# Designing a minibinder for an archaeal zinc ribbon protein

Target, a TFIIB-type zinc ribbon-containing protein from Candidatus Lokiarchaeota archaeon: MSSEKYKKELLCPECGSIGAIYVLKVIKDKTILKQRCPDHGSRKYKLPLNVLKDLYPEIIDAIYRCYYCGDKINPNHIKQSDPWTLVKGDCEIHGKKLPYQKIWASVYSDLKDIEIHPKDEEENHKESLEMVNCPNCGTEFKKKPDQDYCEFCLKKVK

Starting binder, 75 residues: DRLMMLESDVIDNPGDKKVIERFVDYMFEYMKRNGVTVFPKSKEELIRMLSDEESGIRYAAMLADAVDDAIDENQ

Structure prediction before any mutation:
Amino acid sequence: MSSEKYKKELLCPECGSIGAIYVLKVIKDKTILKQRCPDHGSRKYKLPLNVLKDLYPEIIDAIYRCYYCGDKINPNHIKQSDPWTLVKGDCEIHGKKLPYQKIWASVYSDLKDIEIHPKDEEENHKESLEMVNCPNCGTEFKKKPDQDYCEFCLKKVK
Amino acid sequence: DRLMMLESDVIDNPGDKKVIERFVDYMFEYMKRNGVTVFPKSKEELIRMLSDEESGIRYAAMLADAVDDAIDENQ
């Protein structure tokens, strides 16, 4: 099945608007998303995990939106609290009164790589965000660099 | 909505007992109003967990999501 039919899941079934994704979590082979239409309220839906990467541009577009009105925002408060990345921005209308959006940390990391590397092949992991060269772990960090989340909790999050 | 905003207040004010107590009190009221009357931890236990400056934020985010899921399954 093509990812095209799943793109419709990001649209409000009543009006076709794109609202803010405020929860995105991964459970086994599926992604559960909660998204709010400004006019028609919140809804929950699922995407197969094997389709998720094809939809990252659409997903990041929906994450960077105001929970209340759907206007585009830029995140300026990001906290890591495994398994979540907690994202909040400022809305021109609603100011700083937005709830945190909760995005599965591994997915958010992938989204940031796409945002930083708009190329089709992100083989250069030496970007400013690359945690690979953590001075304290001597570069074998693959077990420690992500210590800000529980490495034991759902060890499969890596 | 209101649970999400109280959750966000905990996230922005880690270790603040008043903020944490408001979140926990509302969480139980919200669960009860939506038919979820059994929860494995007491208010006092949750307040202690949420007061941990290192892990309290993780628990707040996890609890709010778990409450929404429990309400969905009960509906």
């Amino acid at each position: 099945m093509s990812s095209e039919k799943y793109k419709k899941e990001l649209l409000c079934p009543e009006c076709g608007s794109i609202g803010a994704i405020y929860v995105l979590k991964v459970i086994k082979d599926k992604t559960i998303l909660k998204q709010r239409c400004p006019d028609h309220g919140s809804r929950k839906y699922k995407l197969p995990l094997n389709v998720l990467k094809d939809l990252y541009p659409e997903i990041i577009d929906a994450i960077y939106r105001c929970y209340y009105c759907g206007d585009k925002i830029n995140p300026n408060h990001i906290k890591q609290s495994d398994p979540w990345t907690l994202v909040k921005g400022d809305c021109e209308i609603h100011g700083k009164k937005l709830p945190y959006q909760k995005i599965w940390a591994s997915v958010y990391s992938d989204l940031k790589d796409i945002e930083i590397h708009p190329k089709d092949e992100e083989e250069n992991h030496k970007e400013s965000l690359e945690m690979v060269n953590c001075p304290n772990c001597g570069t074998e960090f693959k077990k420690k660099p992500d210590q800000d989340y529980c490495e034991f909790c759902l060890k499969k999050v890596k | 909505d209101r649970l999400m905003m109280l959750e966000s207040d905990v996230i922005d004010n880690p270790g603040d007992k008043k903020v944490i107590e408001r979140f926990v009190d509302y969480m139980f009221e919200y669960m009860k109003r939506n038919g979820v009357t059994v929860f494995p931890k007491s208010k006092e236990e949750l307040i202690r967990m949420l007061s941990d400056e290192e892990s309290g934020i993780r628990y707040a985010a996890m609890l709010a999501d778990a409450v929404d899921d429990a309400i969905d399954e009960n509906q």

The site mixes lysines with aromatic side chains. Binder helix 1 lies against target Y67, P99, Y100, K79 and K88, while helix 4 faces target W84, K102, K25, K34 and K44.

All structures and outcomes here are computed, not measured, and each effect comes from comparing predicted interfaces. Every mutant is built on and compared with the parent sequence, the best binder so far.

## Helix 4 and the N-terminal region

Problem: What does A61→D + D69→R in helix 4 do?

Solution: It is predicted to diminish binding greatly. In the parent, A61 makes a backbone hydrogen bond to target K102, and D69 forms salt bridges with target K25 and K34. The mutant cannot be placed reliably, so its contacts are unknown, though arginine plausibly repels those lysines.

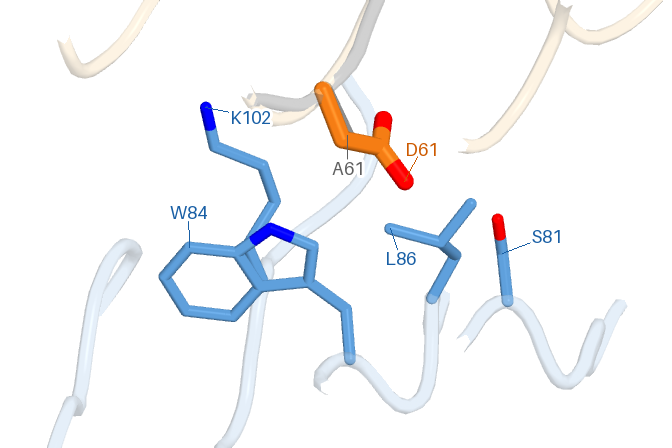
A61→D overlaid on the parent's pose near target S81, W84, L86 and K102, with the old side chain gray, the new one orange and target residues blue. Throughout, dashed lines are the polar contacts of just the one model drawn; some don't hold up in repeat predictions, and the text doesn't count them.

Problem: How does M5→I + R58→S, in helices 1 and 4, compare?

Solution: This is a poorer predicted binder. I5 loses methionine's packing against target K97, L98 and P99. R58's backbone bonded to target S81, whereas S58 hydrogen-bonds to the target Y100 backbone. The binder sits differently, so neither substitution can be singled out.

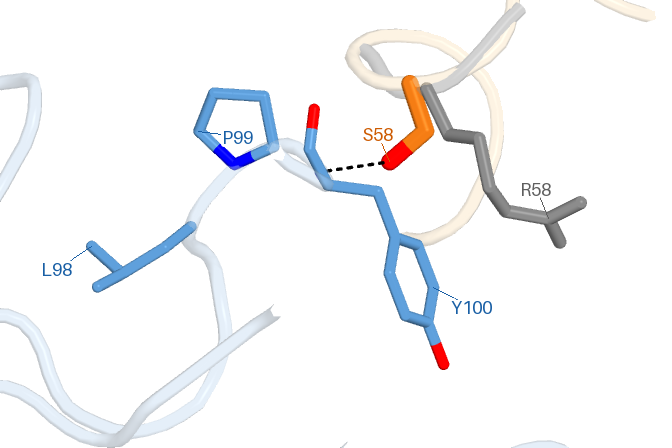
R58→S with target L98, P99 and Y100.

Problem: What follows from D1→N at the binder's N-terminus?

Solution: The substitution is predicted to boost binding and enters the parent sequence. It removes a negative charge, but either residue only grazes target Y67, so the contacts do not explain the gain.

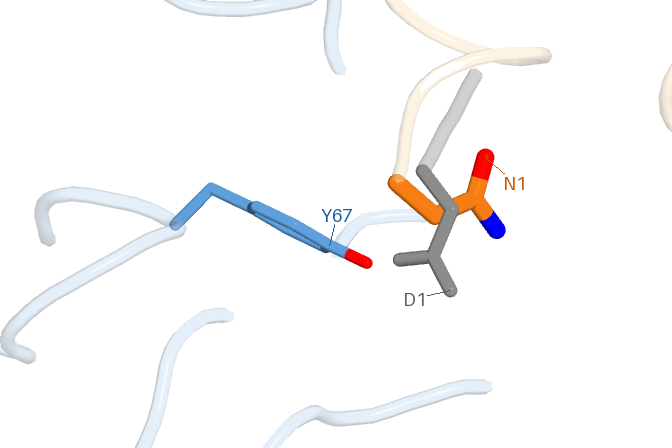
D1→N beside target Y67.

## Around target W84

Problem: How does helix 4 respond to A61→L + D69→L?

Solution: The pair is predicted to diminish binding. L61 packs against target W84, L86 and K102, replacing alanine's backbone hydrogen bond. L69 touches target C137 but gives up salt bridges to target K25, K34 and K44, and binder D65 loses its bridge to target K34. The added hydrophobic contact apparently fails to repay these losses.

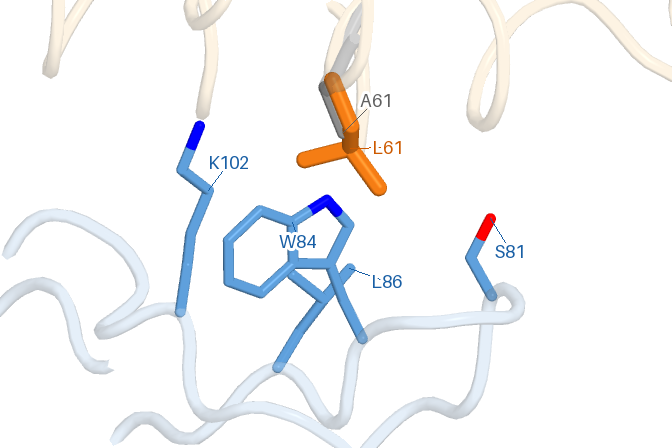
A61→L among target S81, W84, L86 and K102.

Problem: What about V38→I in a loop + M62→N + A66→S in helix 4?

Solution: The mutant is a better predicted binder and becomes the parent sequence. M62 only brushed target W84, whereas N62 hydrogen-bonds to it. Binder A61 now packs against that tryptophan, and R58 against target P83. Positions 38 and 66 show no persistent contact before or after, which suggests, without proving, that N62 matters most.

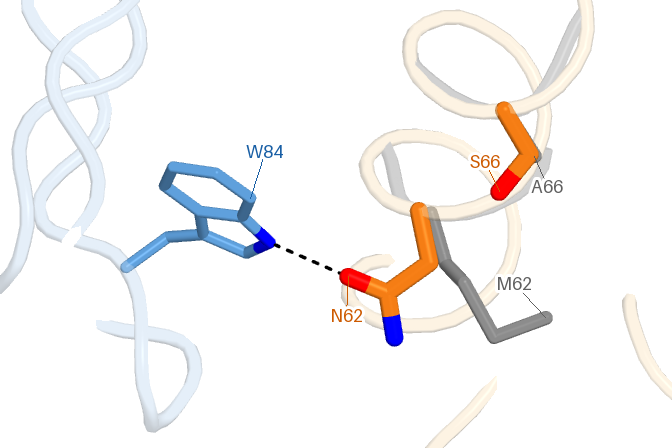
M62→N and A66→S near target W84.

Problem: What happens with I11→E in helix 1 + D65→M in helix 4?

Solution: A far poorer predicted binder results. E11 keeps the backbone hydrogen bond to target K79 but stops packing against it, and puts a charge beside target L86 and Y100, which may be costly. M65 trades salt bridges with target K25 and K34 for packing against target V23 and K102. Binder D69 also loses its bridge to target K25. Either substitution could be responsible.

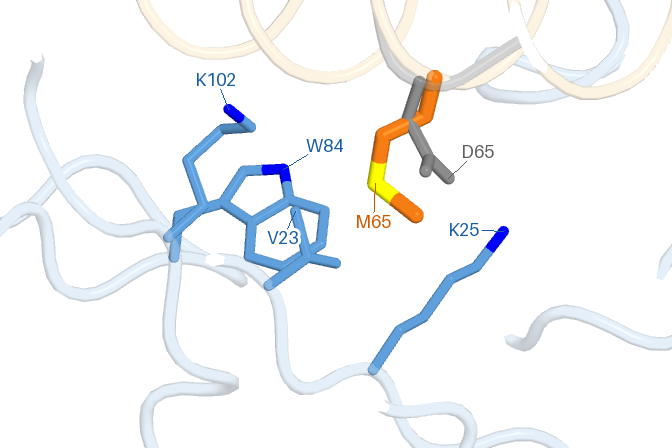
D65→M with target V23, K25, W84 and K102.

## The acidic residues of helix 1

Problem: What does the charge reversal D12→R do?

Solution: It is predicted to diminish binding. D12 forms salt bridges with target K79 and K88 and hydrogen-bonds to target Y100. R12 still packs against that tyrosine and reaches the target L98 backbone, but cannot pair with lysines. This spot appears to favor negative charge.

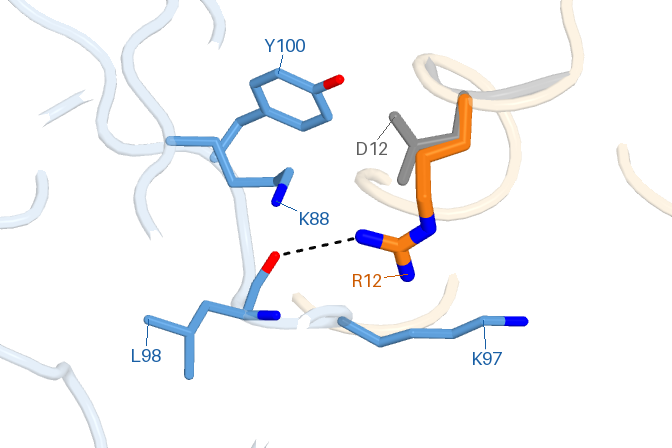
D12→R with target K88, K97, L98 and Y100.

Problem: What is the effect of E7→A + D12→A?

Solution: This mutant is a poorer predicted binder. A7 loses glutamate's packing and salt bridge with target K102, while A12 only skims target K79 and Y100. Binder S8 shifts its packing from target Y100 to P99. The lost charge pairing probably hurts, though each position's share is unknown.

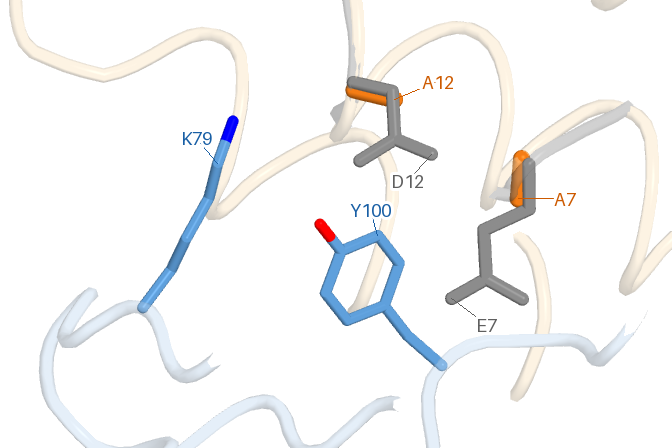
D12→A and E7→A, with target K79 and Y100.

## Helix 4 by the lysines, and helix 1

Problem: How does D69→L fare alone?

Solution: By itself it is predicted to diminish binding. Leucine packs against target C137, F152 and C153, but aspartate's bridges to target K25, K34 and K44 vanish, as does binder D65's to target K34. A new bridge from binder E73 to target K155 evidently does not compensate. Position 69 seems to need its acid.

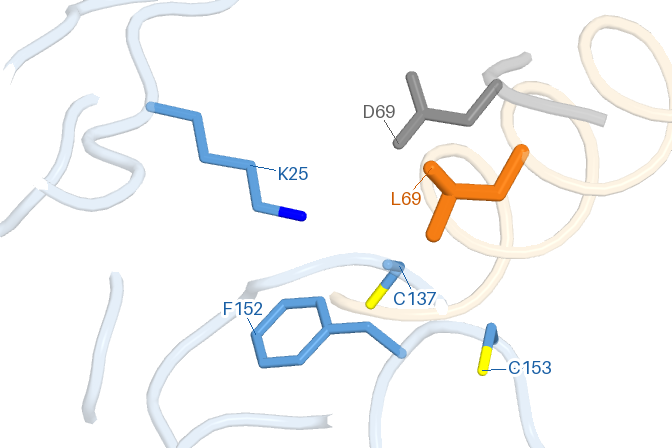
D69→L with target K25, C137, F152 and C153.

Problem: What comes of A61→L + D68→N + D69→E, all in helix 4?

Solution: Together they are predicted to diminish binding sharply. L61 keeps alanine's contacts and adds packing against target L86 and K102. Position 68 remains marginal to the interface, and E69 bridges target K34 and K44 but no longer K25. These modest changes do not explain so large a drop, though crowding at 61 is possible.

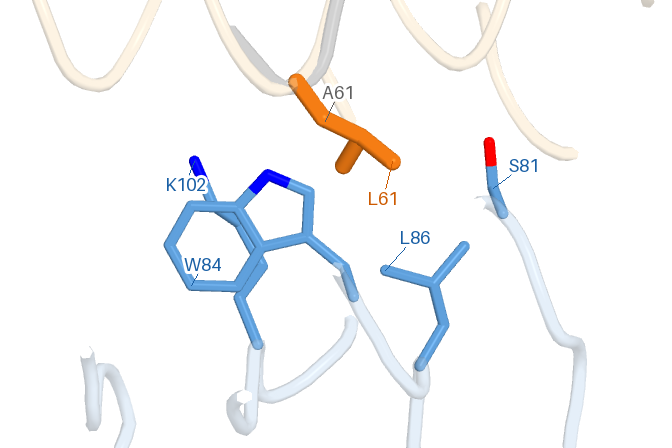
A61→L surrounded by target S81, W84, L86 and K102.

Problem: What does R2→M in helix 1 change?

Solution: Predicted binding is essentially unchanged, and the parent sequence stays. Neither residue holds a lasting target contact, which fits the indifference. Binder D65 stops packing against target K25, with no evident cost.

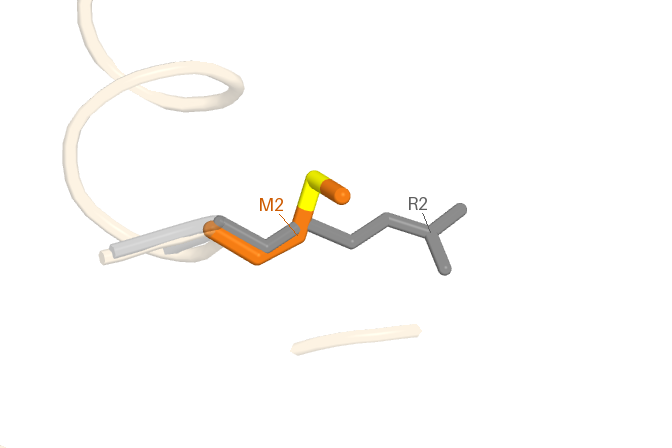
R2→M, with no target residue near enough to draw.

Problem: How does I11→L + A61→E + D69→G compare?

Solution: It is a much poorer predicted binder. L11 retains target Y100 but no longer packs against target K79 or L86. E61 hydrogen-bonds to target S81 and packs against L86 instead of W84. G69 forfeits aspartate's salt bridges and, being glycine, may weaken helix 4. Binder D12 also loses its bridge to target K79, so several causes are plausible.

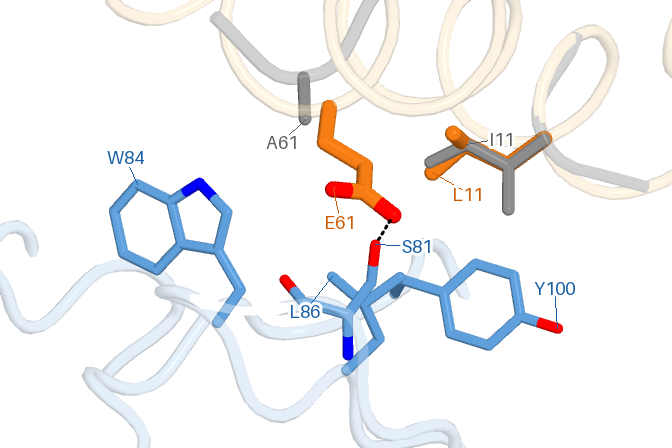
A61→E and I11→L with target S81, W84, L86 and Y100.

## Around target K102, K34 and K44

Problem: What results from D65→V + D72→E in helix 4?

Solution: The pair is predicted to boost binding and is carried into the parent sequence. V65 exchanges bridges to target K25 and K34 for packing against target V23, W84 and K102. D72 hardly reached target K44, but the longer E72 bridges both K34 and K44, while binder D69 releases K44. Plausibly, valine fills a hydrophobic patch while glutamate takes over charge pairing, though their shares are not separated.

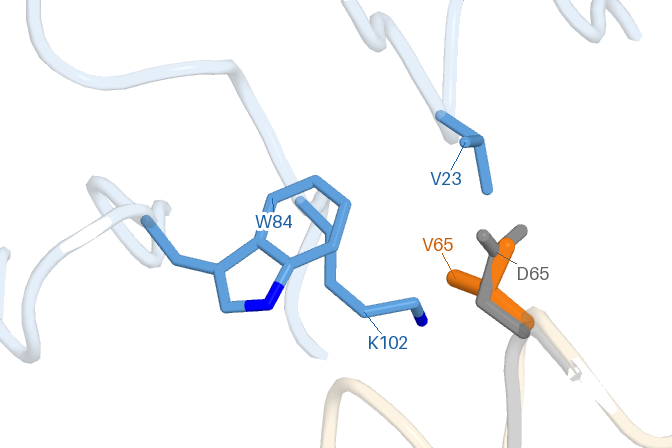
D65→V against target V23, W84 and K102.

Problem: What does E7→L in helix 1 + A64→V in helix 4 do?

Solution: It yields a poorer predicted binder. L7 still packs against target K102 but cannot form glutamate's salt bridge. V64 loses alanine's faint contact with that lysine, and binder A61 stops packing against it. As with the E7→A mutant, the result suggests that the charge at 7 matters.

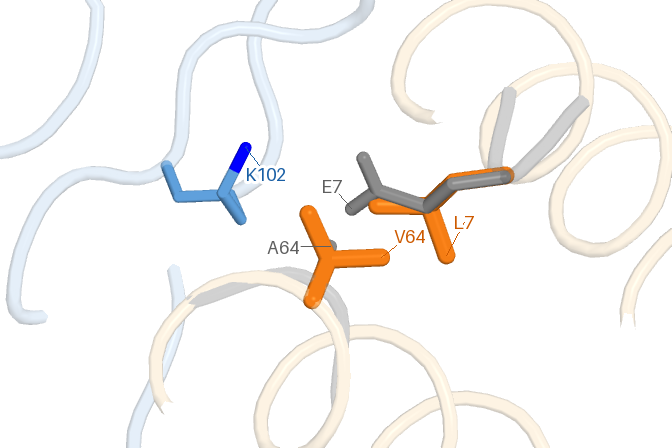
E7→L and A64→V near target K102.

Problem: How does N1→G + E72→L, at opposite ends of the binder, fare?

Solution: The combination is predicted to diminish binding. G1 gains a backbone hydrogen bond to target Y67, but L72 makes only glancing contact with target K34 and K44. Binder D68 picks up a bridge to target K34, apparently too little to replace glutamate's.

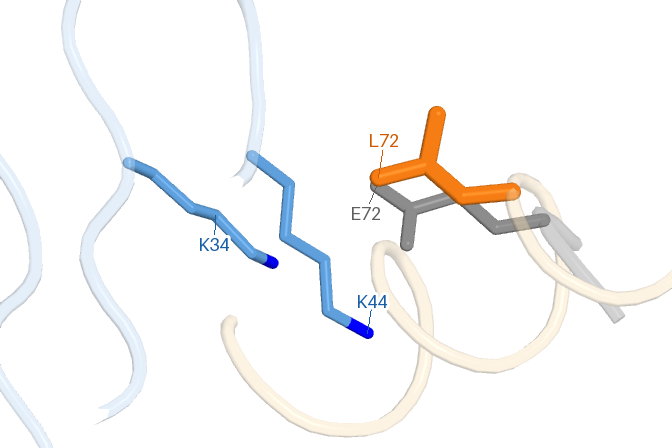
E72→L beside target K34 and K44.

Problem: What about P40→M in a loop + E72→Q?

Solution: This is a poorer predicted binder. M40 loses proline's packing against target L154 and K155. Q72 has roughly glutamate's shape without its charge, and the bridges to target K34 and K44 disappear, although binder D68 and D69 take up those lysines. Charge at 72 probably helps, but the proline's loss may contribute too.

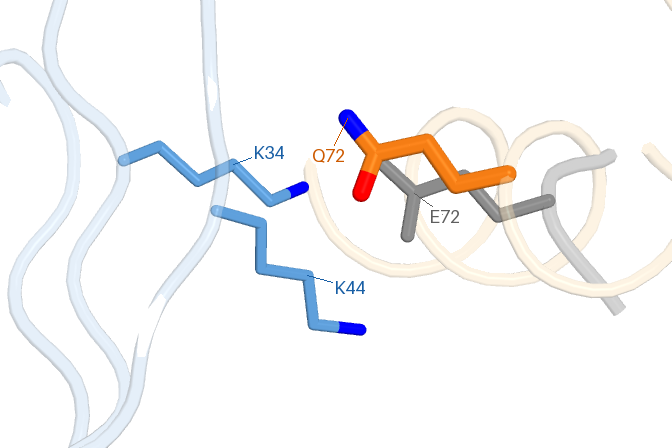
E72→Q beside target K34 and K44.

## The faces toward target E151 and Y67

Problem: What is the outcome of Y59→R + V65→A in helix 4?

Solution: These substitutions are predicted to diminish binding. Y59 packs against and hydrogen-bonds to target E151. R59 forms a salt bridge there and a hydrogen bond to target Y149, but approaches the like-charged target K144. A65 loses target V23 and scarcely reaches W84 and K102. Repulsion, lost packing or both may be responsible.

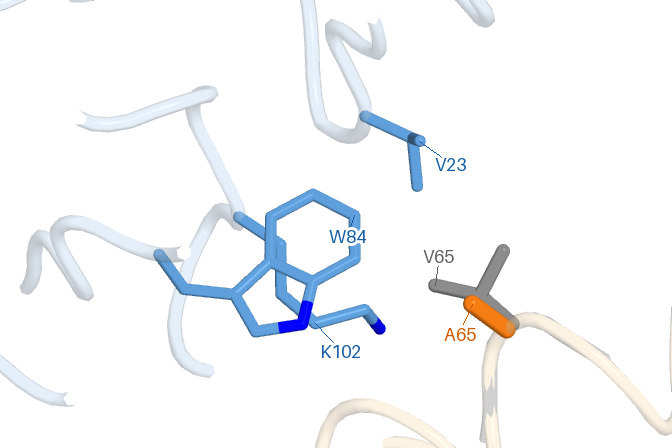
V65→A with target V23, W84 and K102.

Problem: What does the reversion N62→M do?

Solution: Restoring methionine gives a poorer predicted binder. In this parent, N62 hydrogen-bonds to target W84 and the E151 backbone, and packs against F152. M62 packs against all of these and target P83, but loses the hydrogen bonds. This isolated substitution suggests that polar pairing outweighs extra bulk here.

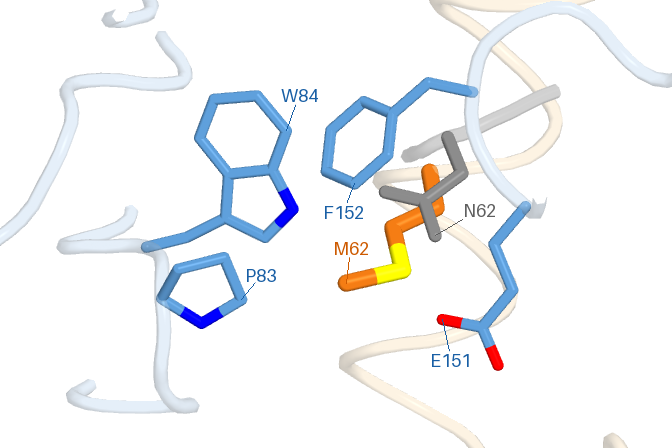
N62→M with target P83, W84, E151 and F152.

Problem: How does N1→E + M5→Q near the N-terminus compare?

Solution: It is predicted to diminish binding. Position 1 still only grazes target Y67, and position 5 keeps a faint contact with target Y68 while losing one with K97. The contacts explain little, although the earlier D1→N result also disfavors an acid at 1.

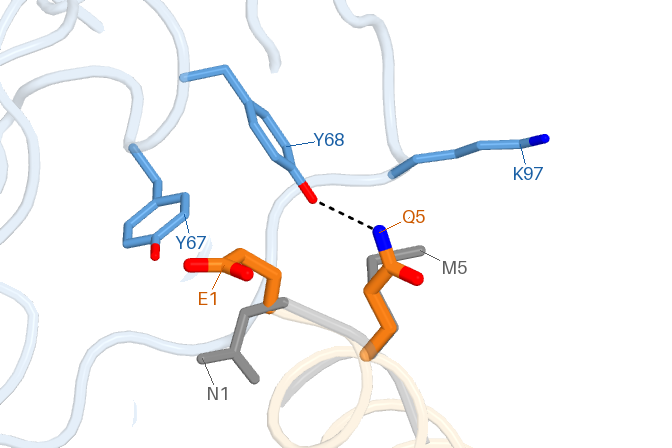
M5→Q and N1→E near target Y67, Y68 and K97.

## What the target wants

The best design carries D1→N + V38→I + M62→N + D65→V + A66→S + D72→E. It is a far better predicted binder than the start, with a confidently modelled interface.

Final binder: NRLMMLESDVIDNPGDKKVIERFVDYMFEYMKRNGVTIFPKSKEELIRMLSDEESGIRYAANLAVSVDDAIEENQ

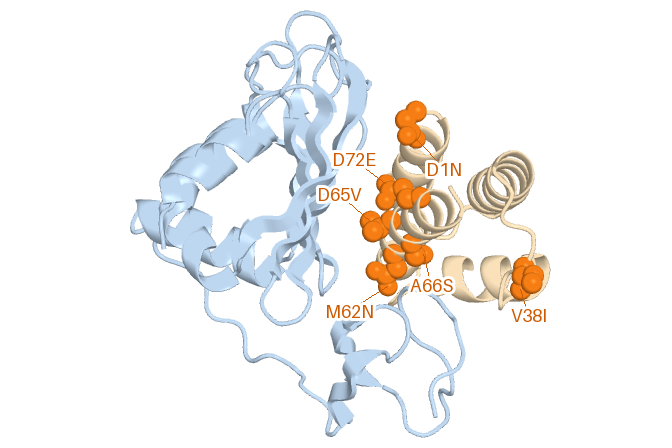
The final complex, with the target pale blue, the binder pale orange and side chains that differ from the start as orange spheres.

The predictions favor acids facing the target's lysines: binder D12 at target K79 and K88, E7 at K102, D69 at K34, and E72 at K34 and K44. Single substitutions support 12 and 69, while the evidence for 7 and 72 comes from combinations.

Around target W84, they favor a hydrogen-bonding asparagine at binder 62, a small alanine at 61 and a compact hydrophobic valine at 65, though 61 and 65 never change alone. Binder M4 and I11 supply hydrophobic packing around target P99 and Y100. Binder P40, Y59 and S66 engage the target loop spanning E151 to K155.

The predictions disfavor removing or reversing the paired acids, enlarging position 61, placing methionine at 62, and putting an acid at position 1. Hydrophobic packing appears useful where the target offers a matching patch, but added bulk is no dependable replacement for a well-placed salt bridge or hydrogen bond.